Engineer: This site mixes exposed hydrophobic side chains with acidic and basic ones, so a binder has to cover greasy surface without stranding charges. The target is a DUF86 domain-containing protein from Halobacteria, and the binder is a nanobody, with each chain numbered sequentially.

Target sequence: MGLQKKEIESLGNAGILSPNVQDQMEEAVGFRNILAHRYGDVNHDVVYAVLHNDLHWFDQFQQEIAQWFQQRD

Starting nanobody: QVQLVESGGGLVQAGGSLRLSCAASGFTFSIYMFHWYRQAPGKEREWVAAIFRKTGRTHYADSVKGRFTISRDNAKNTVYLQMNSLKPEDTAVYYCNVSRELSEDDFDSYWGQGTQVTVSA

Predicted complex (target, then binder):
């Protein structure tokens, strides 16, 4: 549950995300989904550890969203 | 046809090193994320490492972090797993895997046949 590749792609197409942040986030979400599909709820520790490694890019994603909202207002 | 061929497995003493290779053919190398998995006797297959197709970022299971390095050679369509400081617990069949998410509920995945790694005490 949560952010998906189609949503990230839409934000990138609208010019809201930089191309690098879009690429990093799309791959991180794809990786999360592949591991969750493989492991599901049975091995939460592996999925949780993987998500921890991507916190930097999630922070960059949030910063770009916030900057976009500020420019609109 | 997608083909993944692992090689480089063998018997090694604890503390030793091995380099596994996964030669890929029959698909566009750039659209799949590469993974290494392993399966010890009597255990479930576990994820070991991944390398992202576009950004080149790498990720490792905690059990191998600092000891294993995944890398790739785009010119040779080959992915490697350098395994250092090997422990008996690393004994397993190692599998190369390529995966991609086609949609939220639809995944595309292919496996190699595996290569045996045995680490003796």

Where do they meet?

Analyst: Mostly along the target's helices. Its Phe31 is surrounded by the binder's Met33, His35, Trp47, Ala50, Phe52 and His59. CDR2 also meets target Asp23, Glu27 and Asp54, while CDR3 lies against target Asn33, Ile34 and His37. The structures and binding effects here are all a model's informed guesses, with nothing measured.

Engineer: Taking that design as the reference, what does Phe52Thr/Phe107Thr do?

Analyst: It is predicted to bind far more weakly. In CDR2, Phe52 rests on target Glu27, Ala28 and Phe31; in CDR3, Phe107 covers target Asn33, Ile34 and His37. With both threonines, the model finds no reliable placement. Small polar side chains probably cannot replace that aromatic surface, though the blame cannot be divided.

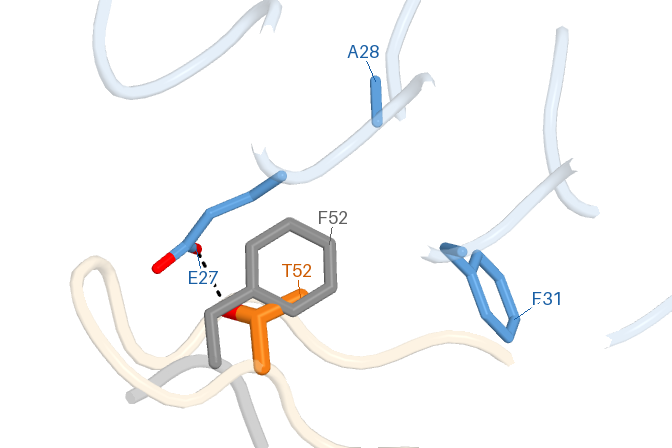
Phe52Thr beside target Glu27, Ala28 and Phe31, with the old side chain gray, the new one orange and target residues blue. In every panel, a dashed line is a polar contact in that particular model; only those that persist from model to model count as bonds in the text.

Engineer: And Asp105Thr, in CDR3?

Analyst: Computed binding is about the same, so the reference stays. Neither side chain keeps a steady contact with the target, which may be why the charge matters little in this pose.

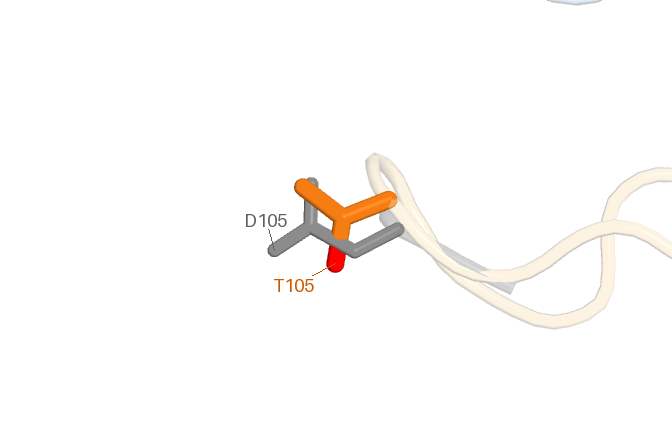
Asp105Thr, with no target residue near enough to draw.

Engineer: What about Arg100Pro in the same loop?

Analyst: That is expected to reduce affinity sharply. Arg100 only grazes target Ile34, yet the variant has no dependable pose. So light a contact hardly explains it. Proline restricts the backbone and removes its amide hydrogen, which may upset the shape of CDR3.

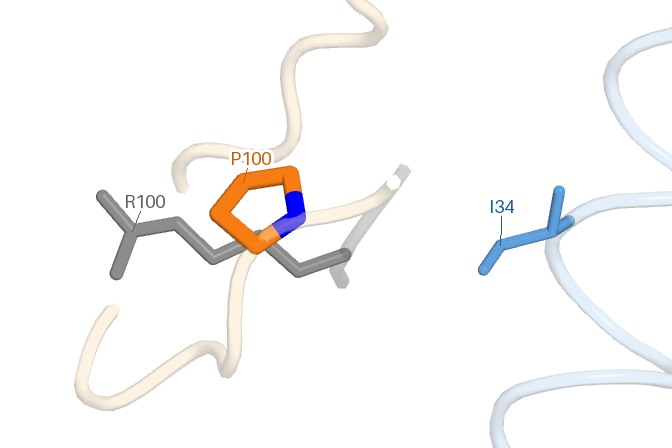
Arg100Pro overlaid on the earlier pose, near target Ile34.

Engineer: How does Phe52Glu/Arg57Asn fare in CDR2?

Analyst: Computed binding goes down. Glu52 still touches target Glu27 but gives up Ala28 and Phe31, and its negative charge sits near target Glu27 and Asp54. Asn57 hydrogen-bonds to target Gln24, without the arginine's salt bridge to Asp54. Charge repulsion and lost packing are plausible causes, but neither edit is isolated.

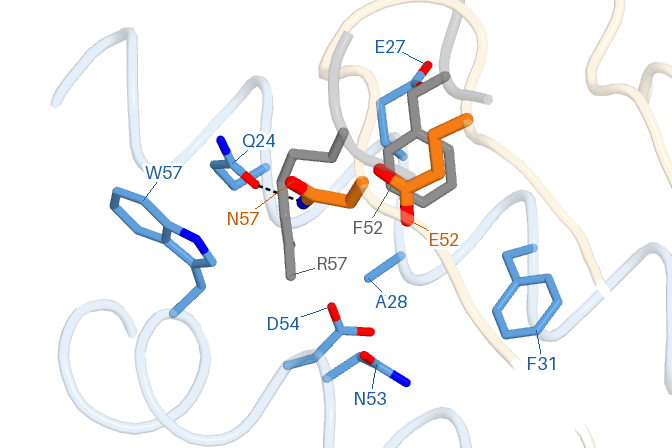
Phe52Glu/Arg57Asn among target Gln24, Glu27, Phe31, Asn53 and Asp54.

Engineer: What happens with Arg53Lys/Ser99Arg?

Analyst: The pair is predicted to diminish binding. In CDR2, Lys53 lacks the backbone hydrogen bond that Arg53 makes to target Glu27. In CDR3, Arg99 keeps the serine's contact with target Ile34 and bonds to the backbone of target Asp41. The binder shifts, bringing its Tyr32 onto the target and taking its His35 and Trp47 off target Phe31. The new contacts apparently do not compensate.

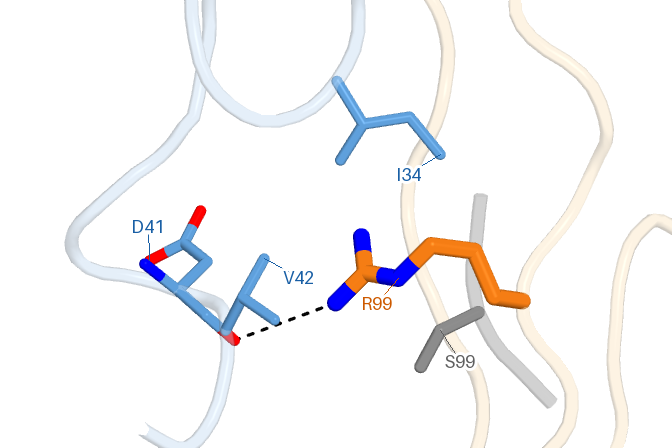
Ser99Arg near target Ile34, Asp41 and Val42, with the old binder overlaid on the new pose.

Engineer: And His59Asp/Glu104Asp?

Analyst: This variant is predicted to bind more weakly, and its placement is uncertain. In the reference, His59 of CDR2 touches target Phe31 and hydrogen-bonds to target Asp54, while Glu104 of CDR3 touches target Gln4. An aspartate facing Asp54 could be repelled, although the paired edit leaves that an inference.

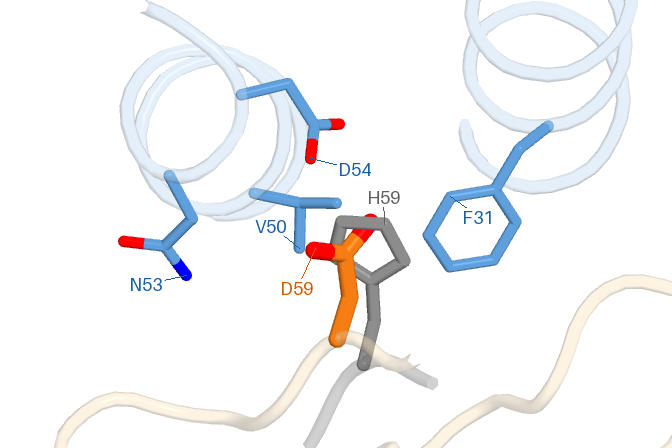
His59Asp beside target Phe31, Val50, Asn53 and Asp54.

Engineer: Within CDR3, what comes of Asn97Ser/Phe107Met?

Analyst: Computed binding drops steeply, with no trustworthy pose. Asn97 merely brushes target Arg38, whereas Phe107 lies across target Asn33, Ile34 and His37. Flexible methionine may be a poor substitute for a flat ring, but Asn97 could also be supporting the loop.

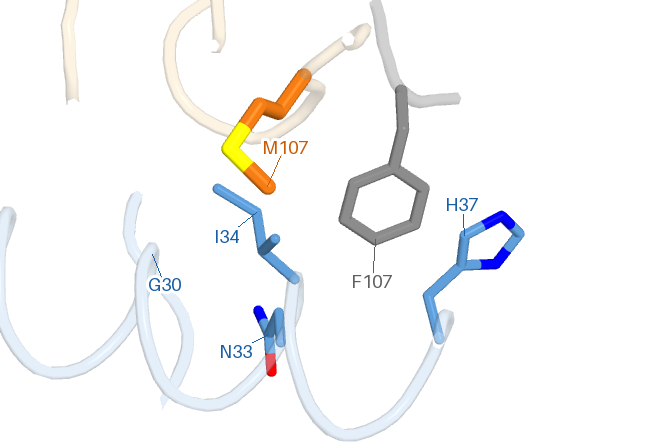
Phe107Met overlaid on the earlier pose, by target Gly30, Asn33, Ile34 and His37.

Engineer: What does Tyr32Leu do in CDR1?

Analyst: It is predicted to bind more tightly and becomes the reference. Tyr32 has no steady target contact, but Leu32 settles against target Glu27, Gly30 and Phe31. Glycine leaves room on a helix surface, which leucine may fill well. The whole binder also moves: framework Trp47 leaves target Phe31 for Asp45 and Ala49, and framework Tyr37 trades target Arg38 for Asn43. The gain may partly come from this repositioning.

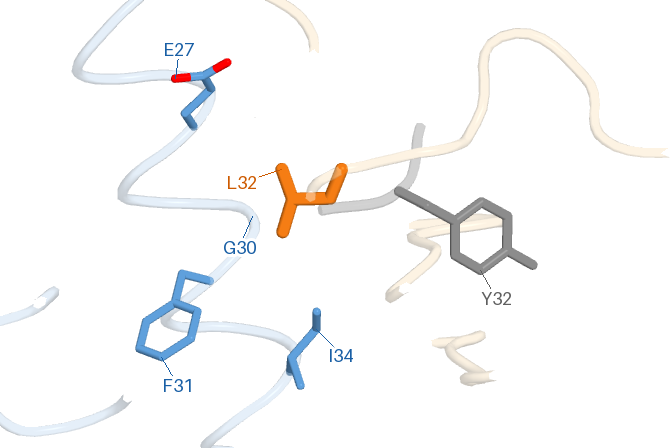
Tyr32Leu by target Glu27, Gly30, Phe31 and Ile34, with the old binder overlaid on the new pose.

Engineer: Building on that, how does Leu32Ile/Phe107Tyr compare?

Analyst: Those edits are expected to reduce affinity. Ile32 touches target Ile34 instead of the leucine's partners, and binder Lys54 comes away from target Asp23. Tyr107 keeps the ring's packing and adds a hydrogen bond to target Asn33, so an extra bond does not guarantee a gain. Either edit could be responsible.

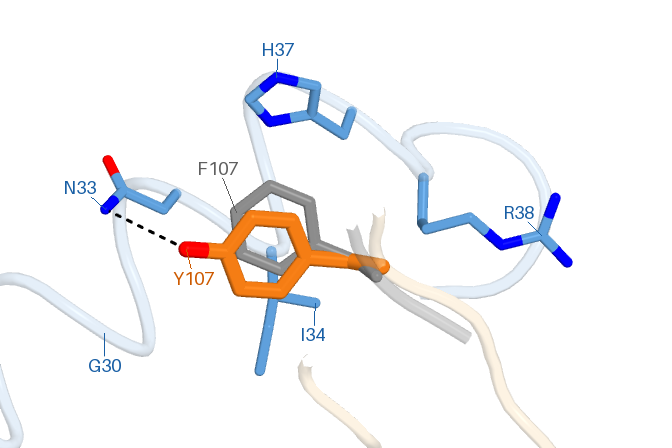
Phe107Tyr beside target Gly30, Asn33, Ile34, His37 and Arg38.

Engineer: And Leu32Val by itself?

Analyst: Computed binding falls a long way, and the model cannot settle on a pose. Valine is shorter and branches next to the backbone, so it may miss the surface that leucine reaches at target Glu27, Gly30 and Phe31. Hydrophobicity alone seems insufficient.

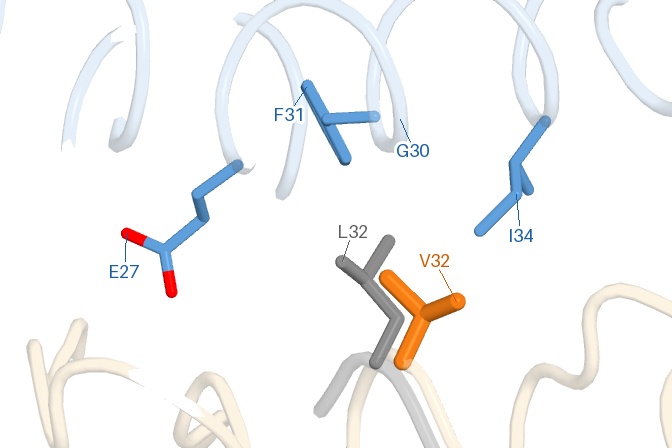
Leu32Val near target Glu27, Gly30, Phe31 and Ile34.

Engineer: What about Ser99Trp/Glu104Asp?

Analyst: This pair is expected to enhance affinity, and the reference now carries both along with Leu32. Ser99 only skims target Ile34, whereas Trp99 spreads over target Ile34, Arg38, Asp41 and Val42. Position 104 exchanges its contact with target Gln4 for a backbone hydrogen bond to target Asn33, and binder Leu32 swaps target Phe31 for Ile34. A broad indole suits this largely nonpolar patch, but its share of the gain is unknown.

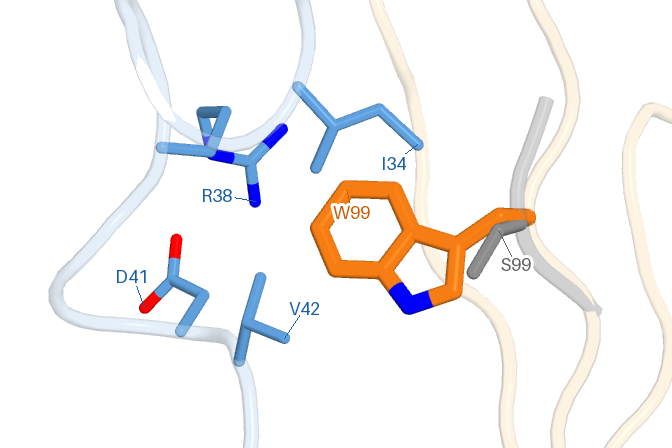
Ser99Trp among target Ile34, Arg38, Asp41 and Val42.

Engineer: How does Leu32Glu do on that reference?

Analyst: It is predicted to bind much more weakly. Leucine's contacts with target Glu27, Gly30 and Ile34 give way to a faint touch on target Lys5, and binder Lys54 loses its packing against target Asp23 and Glu27. A carboxylate is probably unwelcome between an acid and a hydrophobic patch.

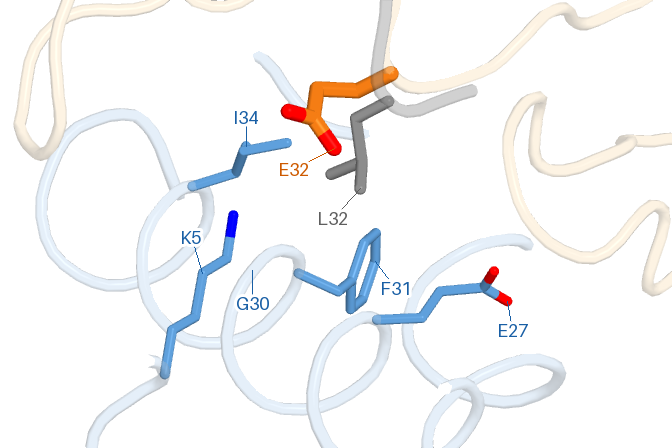
Leu32Glu near target Lys5, Glu27, Gly30, Phe31 and Ile34.

Engineer: And Leu32Asn/Phe107Tyr?

Analyst: Computed binding declines. Asn32 is near leucine in size but polar, and only just reaches target Gly30 and Ile34. Tyr107 keeps the packing on target Asn33 and Ile34 and the backbone bond to target Arg38, adding contact with His37. The contacts point toward position 32, although the tyrosine's own effect remains unknown.

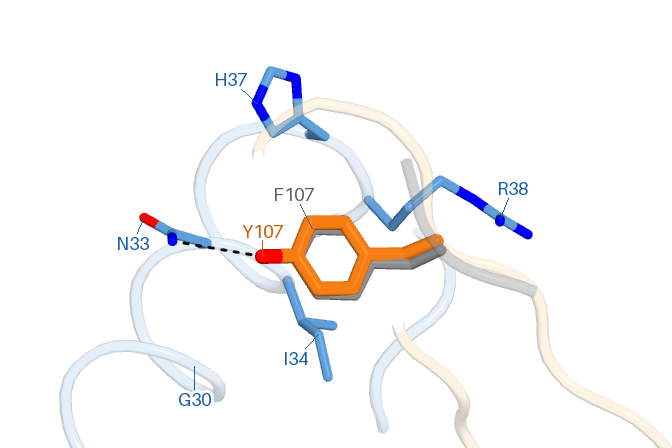
Phe107Tyr with target Gly30, Asn33, Ile34, His37 and Arg38.

Engineer: In CDR2, what does Arg53Ser/Arg57Thr do?

Analyst: It is predicted to boost binding, and both edits join the reference. Arg53 hardly meets target Glu27, and Ser53 has no steady contact. Thr57 keeps a hydrogen bond to target Gln24 and gains one to Glu27, giving up the arginine's bond to Asn53 and salt bridge to Asp54.

Elsewhere, binder Trp99 reaches target Phe31, and binder Asp105 and Asp106 meet target Asn33 and His37 respectively, while Leu32 loses its packing. Shorter side chains may let CDR3 seat better, but neither edit can claim the credit alone.

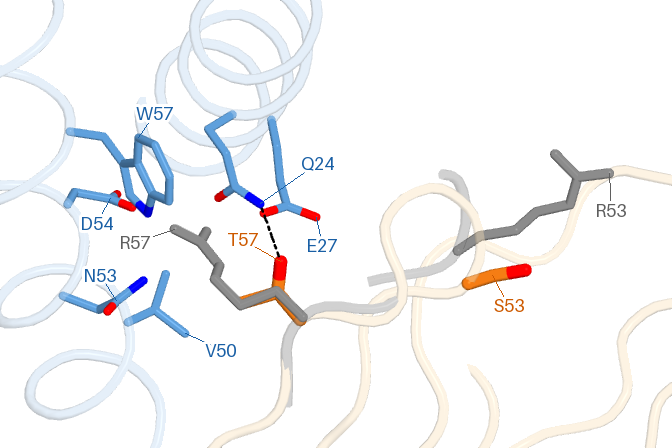
Arg53Ser/Arg57Thr near target Gln24, Glu27, Val50, Asn53 and Asp54.

Engineer: What is the effect of His35Ser/His59Met?

Analyst: Expect reduced affinity. In CDR1, His35 rests on target Val46, a contact that serine loses. Met59 retains target Ala49 and Val50 but not Asn53. The contacts just gained by binder Trp99, Asp105 and Asp106 also disappear, suggesting that one or both histidines help position the binder.

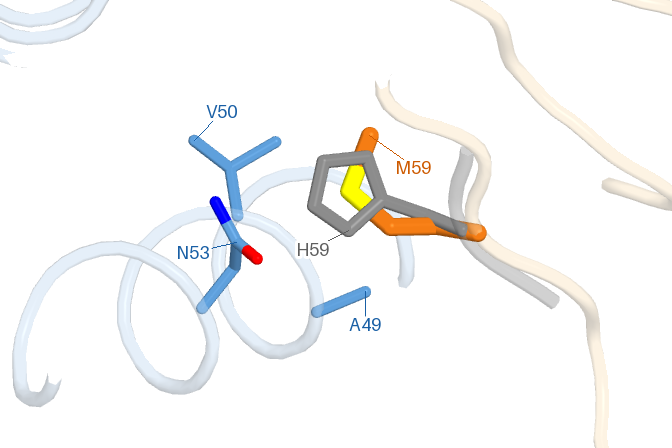
His59Met beside target Ala49, Val50 and Asn53.

Engineer: And the binder's Phe34Met, in CDR1?

Analyst: Predicted binding is essentially unchanged, and the reference keeps phenylalanine. Neither residue engages the target steadily. This position usually faces the nanobody's core, where another hydrophobic side chain may serve equally well.

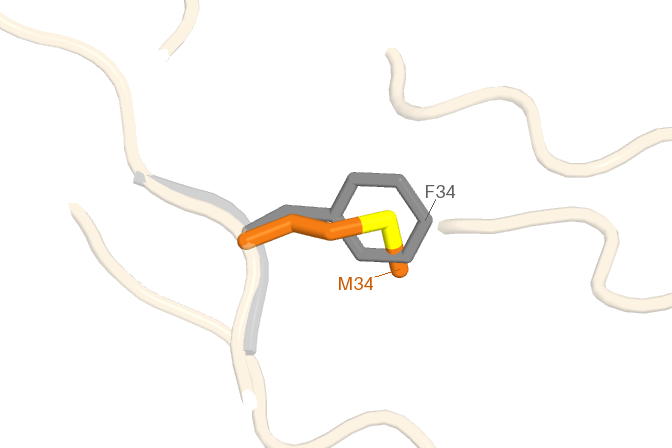
Phe34Met, with no target residue within drawing range.

Engineer: What does Phe107Trp do?

Analyst: The variant is predicted to bind more weakly. Phe107 now fits against target Ile34, Arg38 and Val42, with a backbone hydrogen bond to Arg38. Tryptophan retains only Ile34, and neighboring Asp106 loses target His37. The larger ring probably does not fit the same space.

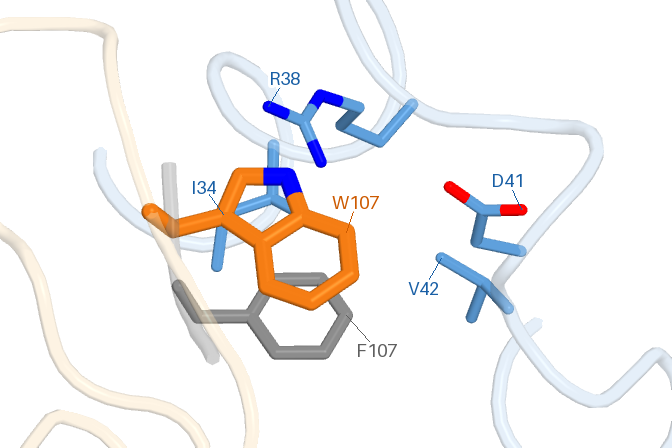
Phe107Trp among target Ile34, Arg38, Asp41 and Val42.

Engineer: Which design comes out best overall?

Analyst: The one carrying Tyr32Leu/Arg53Ser/Arg57Thr/Ser99Trp/Glu104Asp. It is predicted to bind far more tightly than the start, with a confidently modelled interface.

Final nanobody: QVQLVESGGGLVQAGGSLRLSCAASGFTFSILMFHWYRQAPGKEREWVAAIFSKTGTTHYADSVKGRFTISRDNAKNTVYLQMNSLKPEDTAVYYCNVWRELSDDDFDSYWGQGTQVTVSA

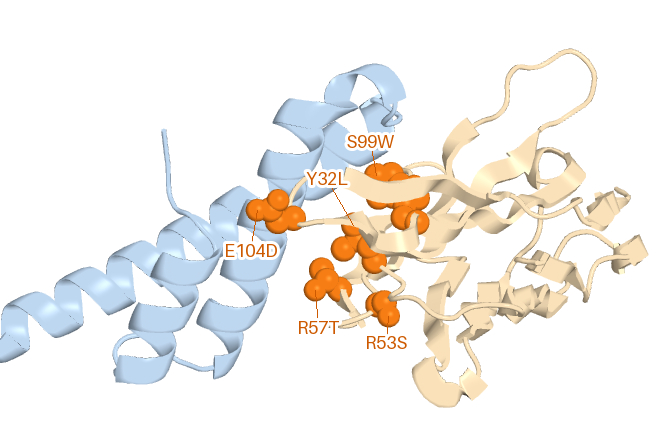
The whole final complex, with the target pale blue, the binder pale orange and side chains that differ from the start as orange spheres.

Engineer: So what does this target want from a binder?

Analyst: The predictions favor aromatic cover for its hydrophobic center: binder Phe52 on target Phe31 and Val50, Trp99 on target Phe31, Ile34 and Val42, and Phe107 on target Ile34, Arg38 and Val42. Binder Met33 adds to the cover of Phe31, while His35, Trp47 and His59 line the target's stretch from Asp45 to Asn53.

Around that center they favor matched polar groups. Binder Thr55 and Thr57 hydrogen-bond to target Glu27, Lys54 pairs with target Glu26, and Asp106 pairs with target Arg38. Many of these preferences rest on contacts or paired edits rather than single substitutions. Leucine is the favored residue among those tried at binder position 32, though its direct contacts fade in the final pose.

The predictions argue against proline at binder position 100, valine or glutamate at 32, and tryptophan at 107. More tentatively, they disfavor shrinking the rings at 52 and 107, replacing the histidines at 35 and 59, or putting acids at 52 or 59, near the target's own.